# Fitting a minibinder to a loop-rich surface of a guanylate cyclase domain

A site built largely from loops asks a binder to satisfy exposed backbone groups and cover scattered hydrophobic side chains while accommodating the charges between them. That was the problem on this target, a guanylate cyclase domain-containing protein from unclassified Betaproteobacteria. All structures and effects described here were predicted by computation, and none was tested experimentally.

Target sequence: MLYAELRNFTRLSDVLEPAKVLQLANEFFELTARMVGAQKGKTLAVQNDTMLAILGGAGQALKAAQEVQREFAPVGERWKDEYGLPAAAALGVHVGEAVLGMAGPPGAQQLVALGDCVSIAERLVHRARAGEIVLSADMMKALGPAAGTLGAKPLPPLDLGHRRPALPIYGILLETRLDFT

Starting 64-residue minibinder: NKERILSILRRADRIKTMEWDNGEIQYLVKLDGEFYHIIREGDDYIAYKAELRPTGYLFPAELL

Co-folded model of the target and the binder:
């Protein structure tokens, strides 16, 4: 499960024409979908400033997330230069089981993913800072020895509530352009 | 170590400040020849000792 969120979407919506905001949001969604597709993943949902995707394995999910951050960072800096507001991707990545199926009324059915792992992935992206990939402990375990090469840093654990143990989480923060001009 | 991070933030030269719609603030700062990337969310702080790359990007190398 990969959740992608566009940071500063609300601020961009406040200062730009709606058609321009839609164009910018679609630039983010199209870029994200390309990186997911390059890892043979599938985009499930797009809503406002967020996008949900599934991928066949932890390595594929991580690679897609890294490529989104690498490819979107210069785009976000260009938006700052053009519109005066920075934009960035924030990403949450988790591995777990989900049920895929068509849900909704006749004539408006959509492919959805249901399961605890979907809720967890959404919570991870909400913990992600601008330019950050947040990974669950489950992701780090699924990546195995390769996880040791990520430079991922432990973050305060995610509170799952209902007397469940807190979930250990890890962050990969992208390098940032300095403003020298 | 919030007090250490606050001391750095108060004393450092601010190079870049980024404010995000979720209330998050990120600071790129320089103090005593060292670069730092500091993230504030409300009263919570996380900081990295950072490295300036030849590309002009600041890489967050070490969590404080």

In the starting model, the binder's fifth strand paired with the backbone of target T176 and L178, in the C-terminal tail. Binder W20 lay among target R7, N8, P86, A87, A88 and A130. Each variant was made from the best design so far, the baseline, and compared with it.

## K to Q at position 16

For predicted binding, K to Q at position 16 was highly beneficial. In the binder's first strand, the lysine had formed salt bridges with target E77 and D179, but sat close to the positive charge of target R177. Glutamine kept the hydrogen bond to the R177 backbone, bonded to both backbone and side chain of D179, and reached target F180. Binder R14 and F35 gained contacts with target F180 and L178 respectively, while binder L58 lost its packing against L178.

A neutral amide probably suited this mixed-charge stretch by bonding to it without repulsion. Q16 was carried forward.

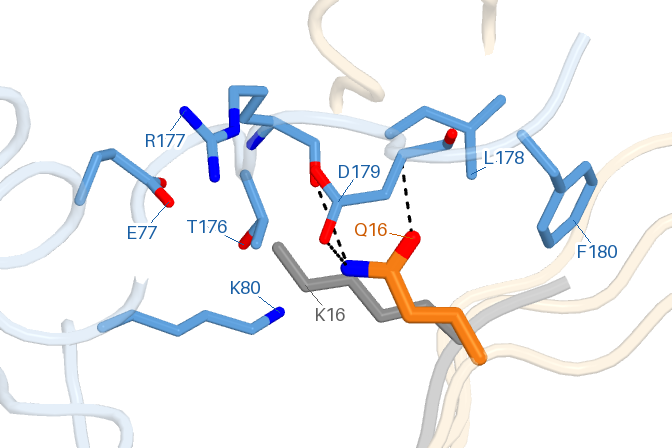
K to Q at position 16, with the old side chain gray, the new one orange and target residues, including E77, R177, D179 and F180, blue. Only one of the repeated predictions is pictured each time, with dashes for its possible hydrogen bonds; a bond that most other predictions lack is treated as absent in the text.

## E to K at position 24

The binder was changed by E to K at position 24, and severe impairment of modelled binding followed. The second-strand glutamate had rested against target R129 and hydrogen-bonded to the backbone of target A130. With lysine, the binder could not be placed reliably, plausibly because a positive charge now faced the arginine.

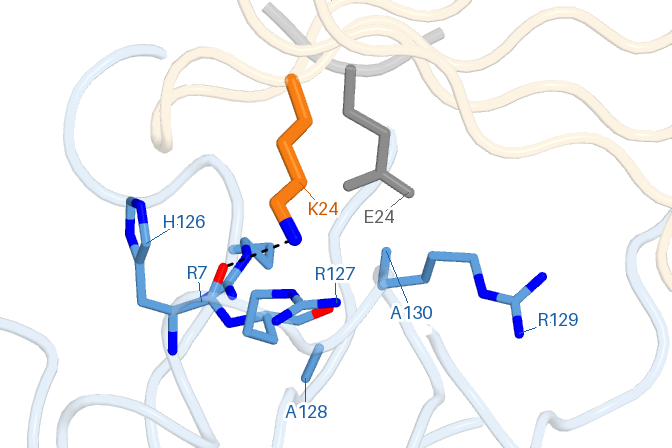
E to K at position 24, with target R7, R127, R129 and A130.

## R to K at position 14

Swapping R to K at position 14 left a much weaker predicted binder. The first-strand arginine had lain against target F180, whereas lysine found no lasting partner. Binder Q16 also lost F180, and binder L58 replaced F35 against target L178. The flat guanidinium group may have supported the aromatic ring in a way that an amine could not.

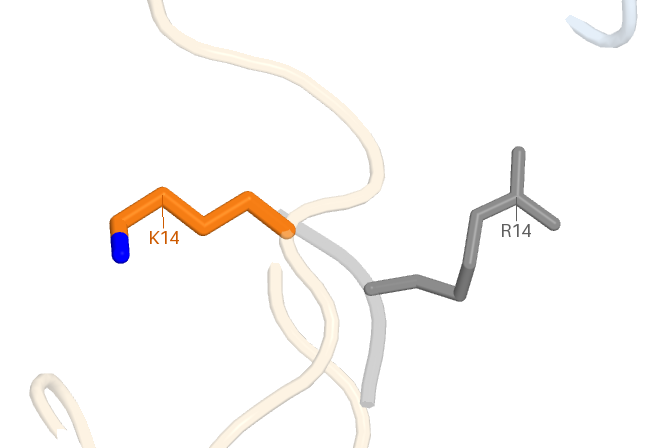
R to K at position 14, with the old binder superposed on the new pose.

## L to M at position 52

With L to M at position 52, computed association was strongly disfavored relative to the baseline. The fourth-strand leucine had only grazed target L178, and methionine made fuller contact with it. That added contact did not explain the loss.

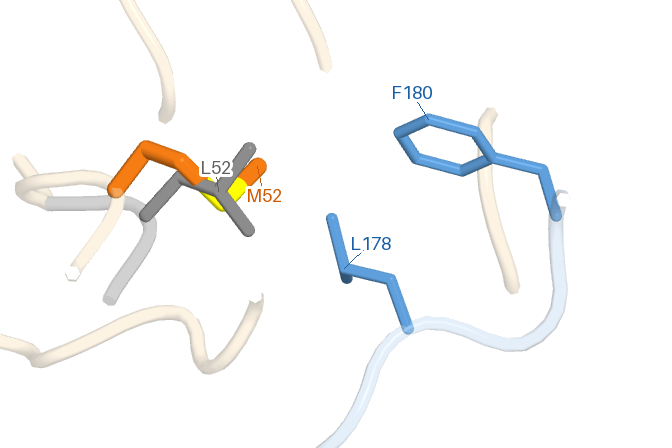
L to M at position 52, with target L178 and F180.

## Y to I at position 57

The mutation Y to I at position 57 was predicted to be very harmful to binding. From the fifth strand, tyrosine had spread across target E175, T176 and R177. The variant gave no dependable binding geometry, suggesting that a short, branched side chain could not replace the ring's broad surface.

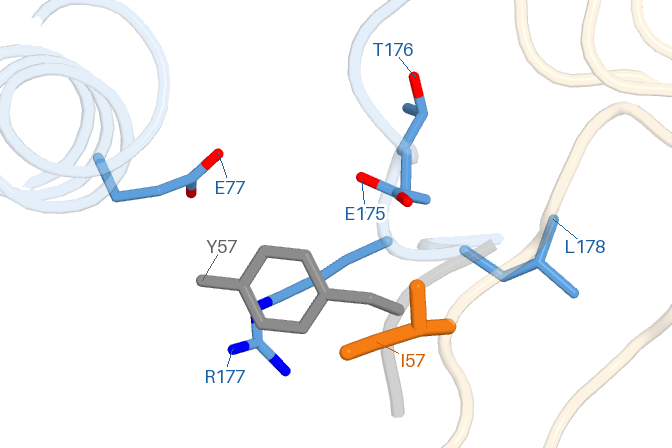
Y to I at position 57, with target E77 and E175 through L178.

## Y to F at position 57

Changing Y to F at position 57 impaired modelled binding. Phenylalanine preserved the contacts with target E175, T176 and R177. Elsewhere, binder Y48 reached target K153, and binder E19 lost its backbone hydrogen bond to target N8. The penalty was milder than with isoleucine, so both ring and hydroxyl seemed to contribute.

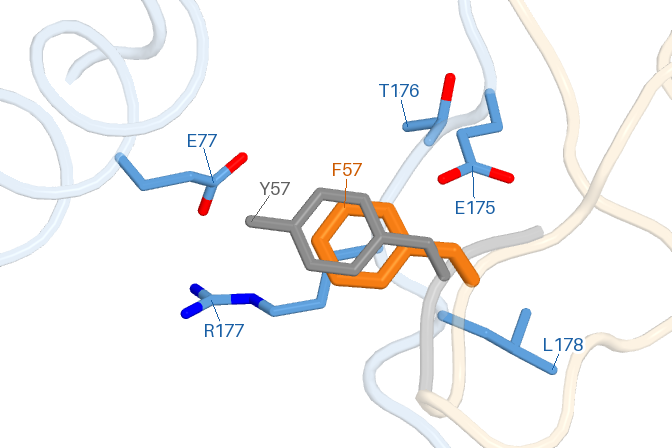
Y to F at position 57, with target E77 and E175 through L178.

## L to F at position 28

Swapping L to F at position 28 gave a binder expected to be weaker. Both side chains reached from the second strand to target T176 and L178. However, binder Q16 lost its hydrogen bond to the side chain of target D179, and binder M18 lost contact with T176. New contacts, including a hydrogen bond from binder Y57 to target E77, did not compensate. The bulkier ring may have shifted the tail.

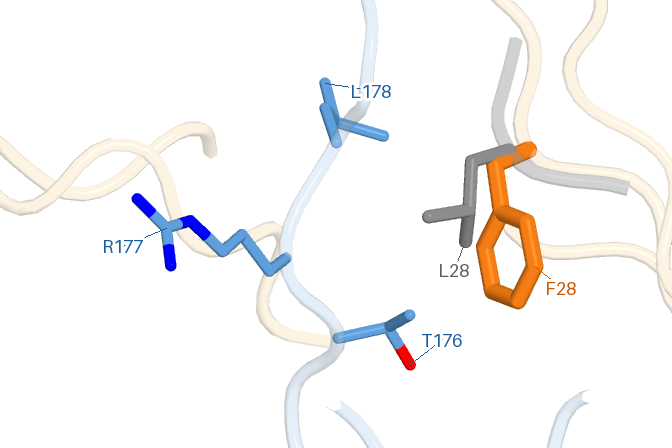
L to F at position 28, with target T176, R177 and L178.

## I to T at position 46

For the variant carrying I to T at position 46, predicted association was favored over the baseline. Both residues only brushed target R129 from the fourth strand, so the contacts offered no clear explanation. A smaller, polar side chain may simply have been a better neighbor for the arginine. T46 joined Q16 in the baseline.

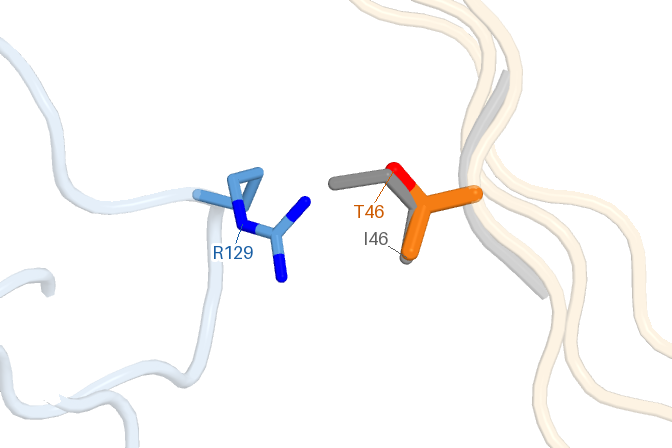
I to T at position 46, with target R129.

## F to S at position 59

For modelled binding, F to S at position 59 was essentially inconsequential. The fifth-strand phenylalanine had leaned on target E175, which serine scarcely reached. This contact between a ring and an acidic side chain was apparently worth little. The baseline kept F59.

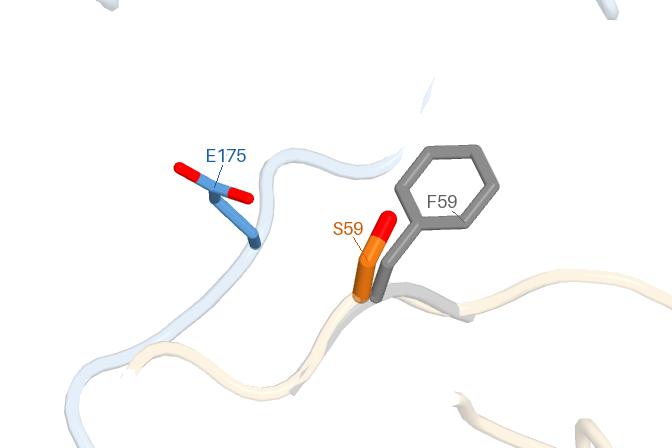
F to S at position 59, with target E175.

## M to W at position 18

The change of M to W at position 18 brought a large impairment in predicted binding. Tryptophan kept methionine's contact with target T176 and added target P86, while binder T46 gained a hydrogen bond to target R129. Along the first strand, though, binder Q16 lost its bonds to the backbone of target R177 and D179, and binder R14 lost target F180. The large indole probably pushed the tail away from these partners.

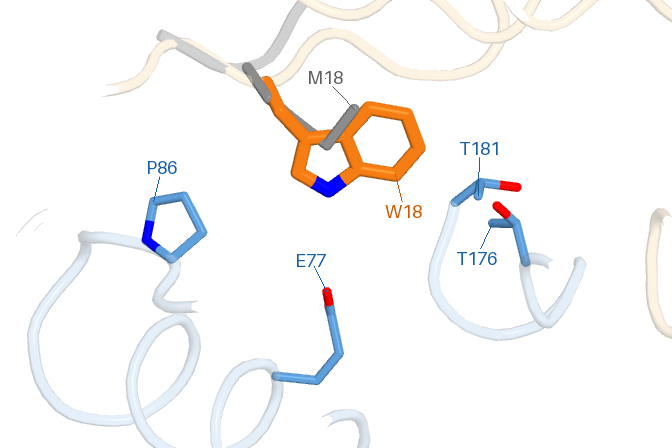
M to W at position 18, with target E77, P86, T176 and T181.

## N to S at position 22

Swapping N to S at position 22 left an about equally good binder in the predictions. In this binder loop, asparagine had hardly met target R7, whereas serine lay against it and formed a hydrogen bond. Neighboring binder D21 lost contact with target R11, perhaps offsetting the gain. The mutation was not retained.

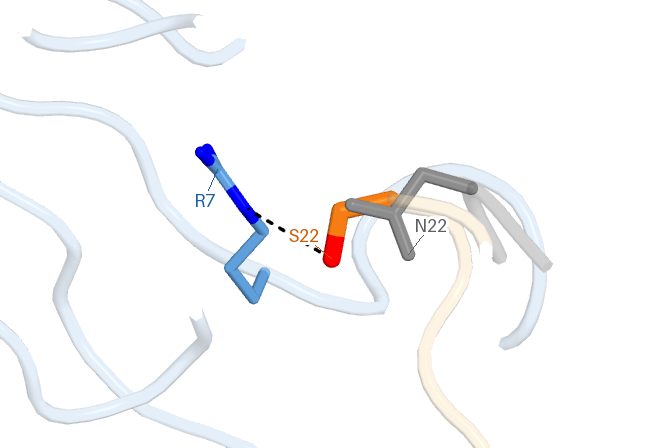
N to S at position 22, with target R7.

## D to L at position 21

With D to L at position 21, modelled association was disfavored relative to the baseline. The loop aspartate had hydrogen-bonded to the backbone of target N8, F9 and T10, where a helix begins. Leucine kept the main-chain bond to N8 and touched target T10 and R11, but its side chain could accept no hydrogen bonds. The likely cost was the loss of a carboxylate cap on the helix's exposed amides.

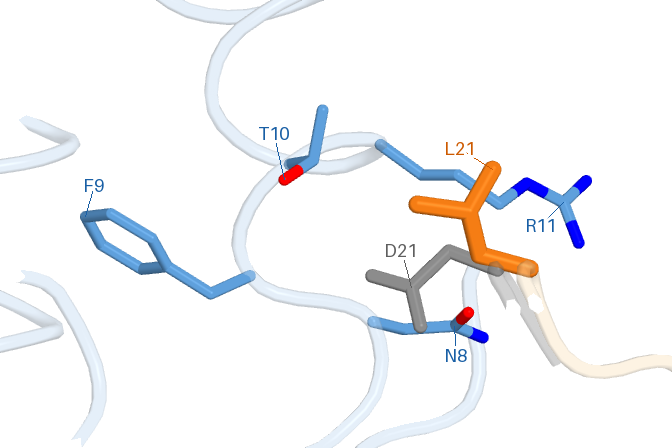
D to L at position 21, with target N8, F9, T10 and R11.

## R to K at position 14, alongside T46

On the baseline containing T46, R to K at position 14 was harmful to predicted binding. Lysine again failed to hold arginine's contact with target F180. Binder Q16 and K30 lost that ring too, and Q16 let go of the backbone of target R177. Gains elsewhere, including a hydrogen bond from binder T46 to target R129, were not enough. Seen in both backgrounds, the loss suggested that arginine helped organize the contacts around F180.

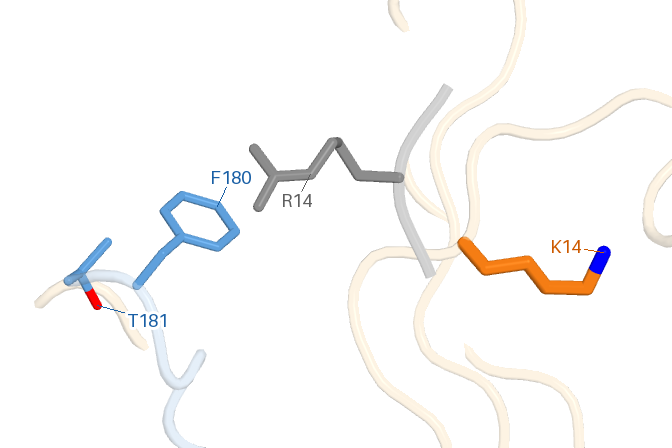
R to K at position 14, with target F180 and T181.

## L to W at position 28

The binder was changed by L to W at position 28, and computed binding was impaired. Tryptophan kept leucine's contacts with target T176 and L178 and added a hydrogen bond to T176. As with phenylalanine, binder Q16 lost its bond to the side chain of target D179, and binder M18 lost T176. Binder E19 also lost its backbone bond to target N8. Both aromatics therefore seemed too bulky here.

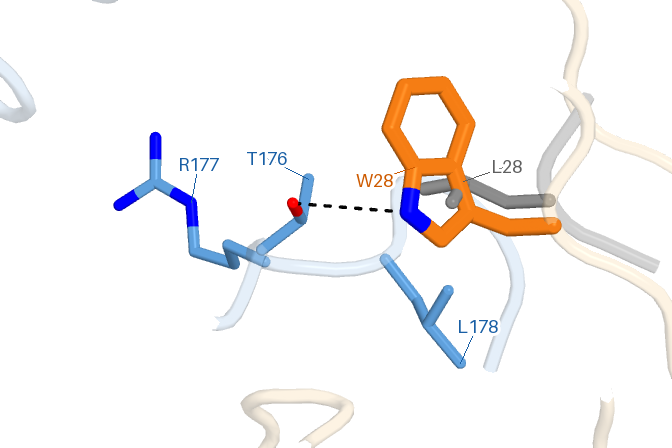
L to W at position 28, with target T176, R177 and L178.

## L to K at position 58

Swapping L to K at position 58 left a far weaker predicted binder. The leucine's main chain had paired with that of target T176, and the variant had no trustworthy placement on the target. Lysine can make the same backbone bond, so the trouble probably came from putting a charge among nonpolar neighbors, or from unsettling the fifth strand.

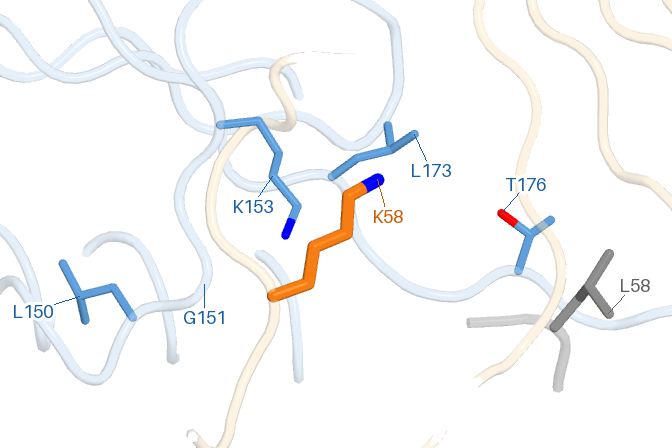
L to K at position 58, superposed on the earlier design's pose, with target L150, G151, K153, L173 and T176.

## The resulting design and the target's preferences

The best design combined K to Q at position 16 with I to T at position 46. Its interface was modelled with confidence, and its predicted binding was far better than that of the start.

Final sequence: NKERILSILRRADRIQTMEWDNGEIQYLVKLDGEFYHIIREGDDYTAYKAELRPTGYLFPAELL

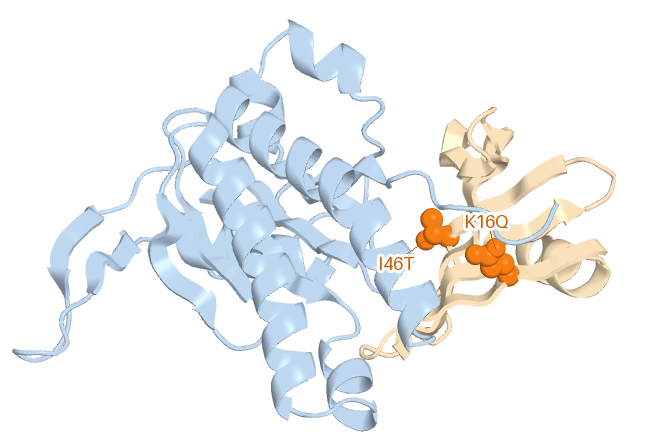
The final complex, with the target pale blue, the binder pale orange and the mutated side chains Q16 and T46 as orange spheres.

The predictions favored a binder that held the target's tail through both backbone and side chains. On the binder, that meant a neutral amide at 16, arginine at 14 against target F180, tyrosine at 57 and leucine at 58. In the final model, binder Y57 also hydrogen-bonded to target E77, a plausible role for its hydroxyl. Away from the tail, the models preferred aspartate at 21 to cap the target helix, with glutamate at 24 and threonine at 46 near target R129. Binder W20 made broad contact but was never varied, while positions 22 and 59 tolerated serine.

The predictions argued against lysine at binder positions 14, 16, 24 and 58, tryptophan in place of M18, and aromatics or methionine in place of L28 and L52 respectively. Near the tail, they favored moderately sized hydrophobic side chains that left the hydrogen bonds of binder Q16 intact.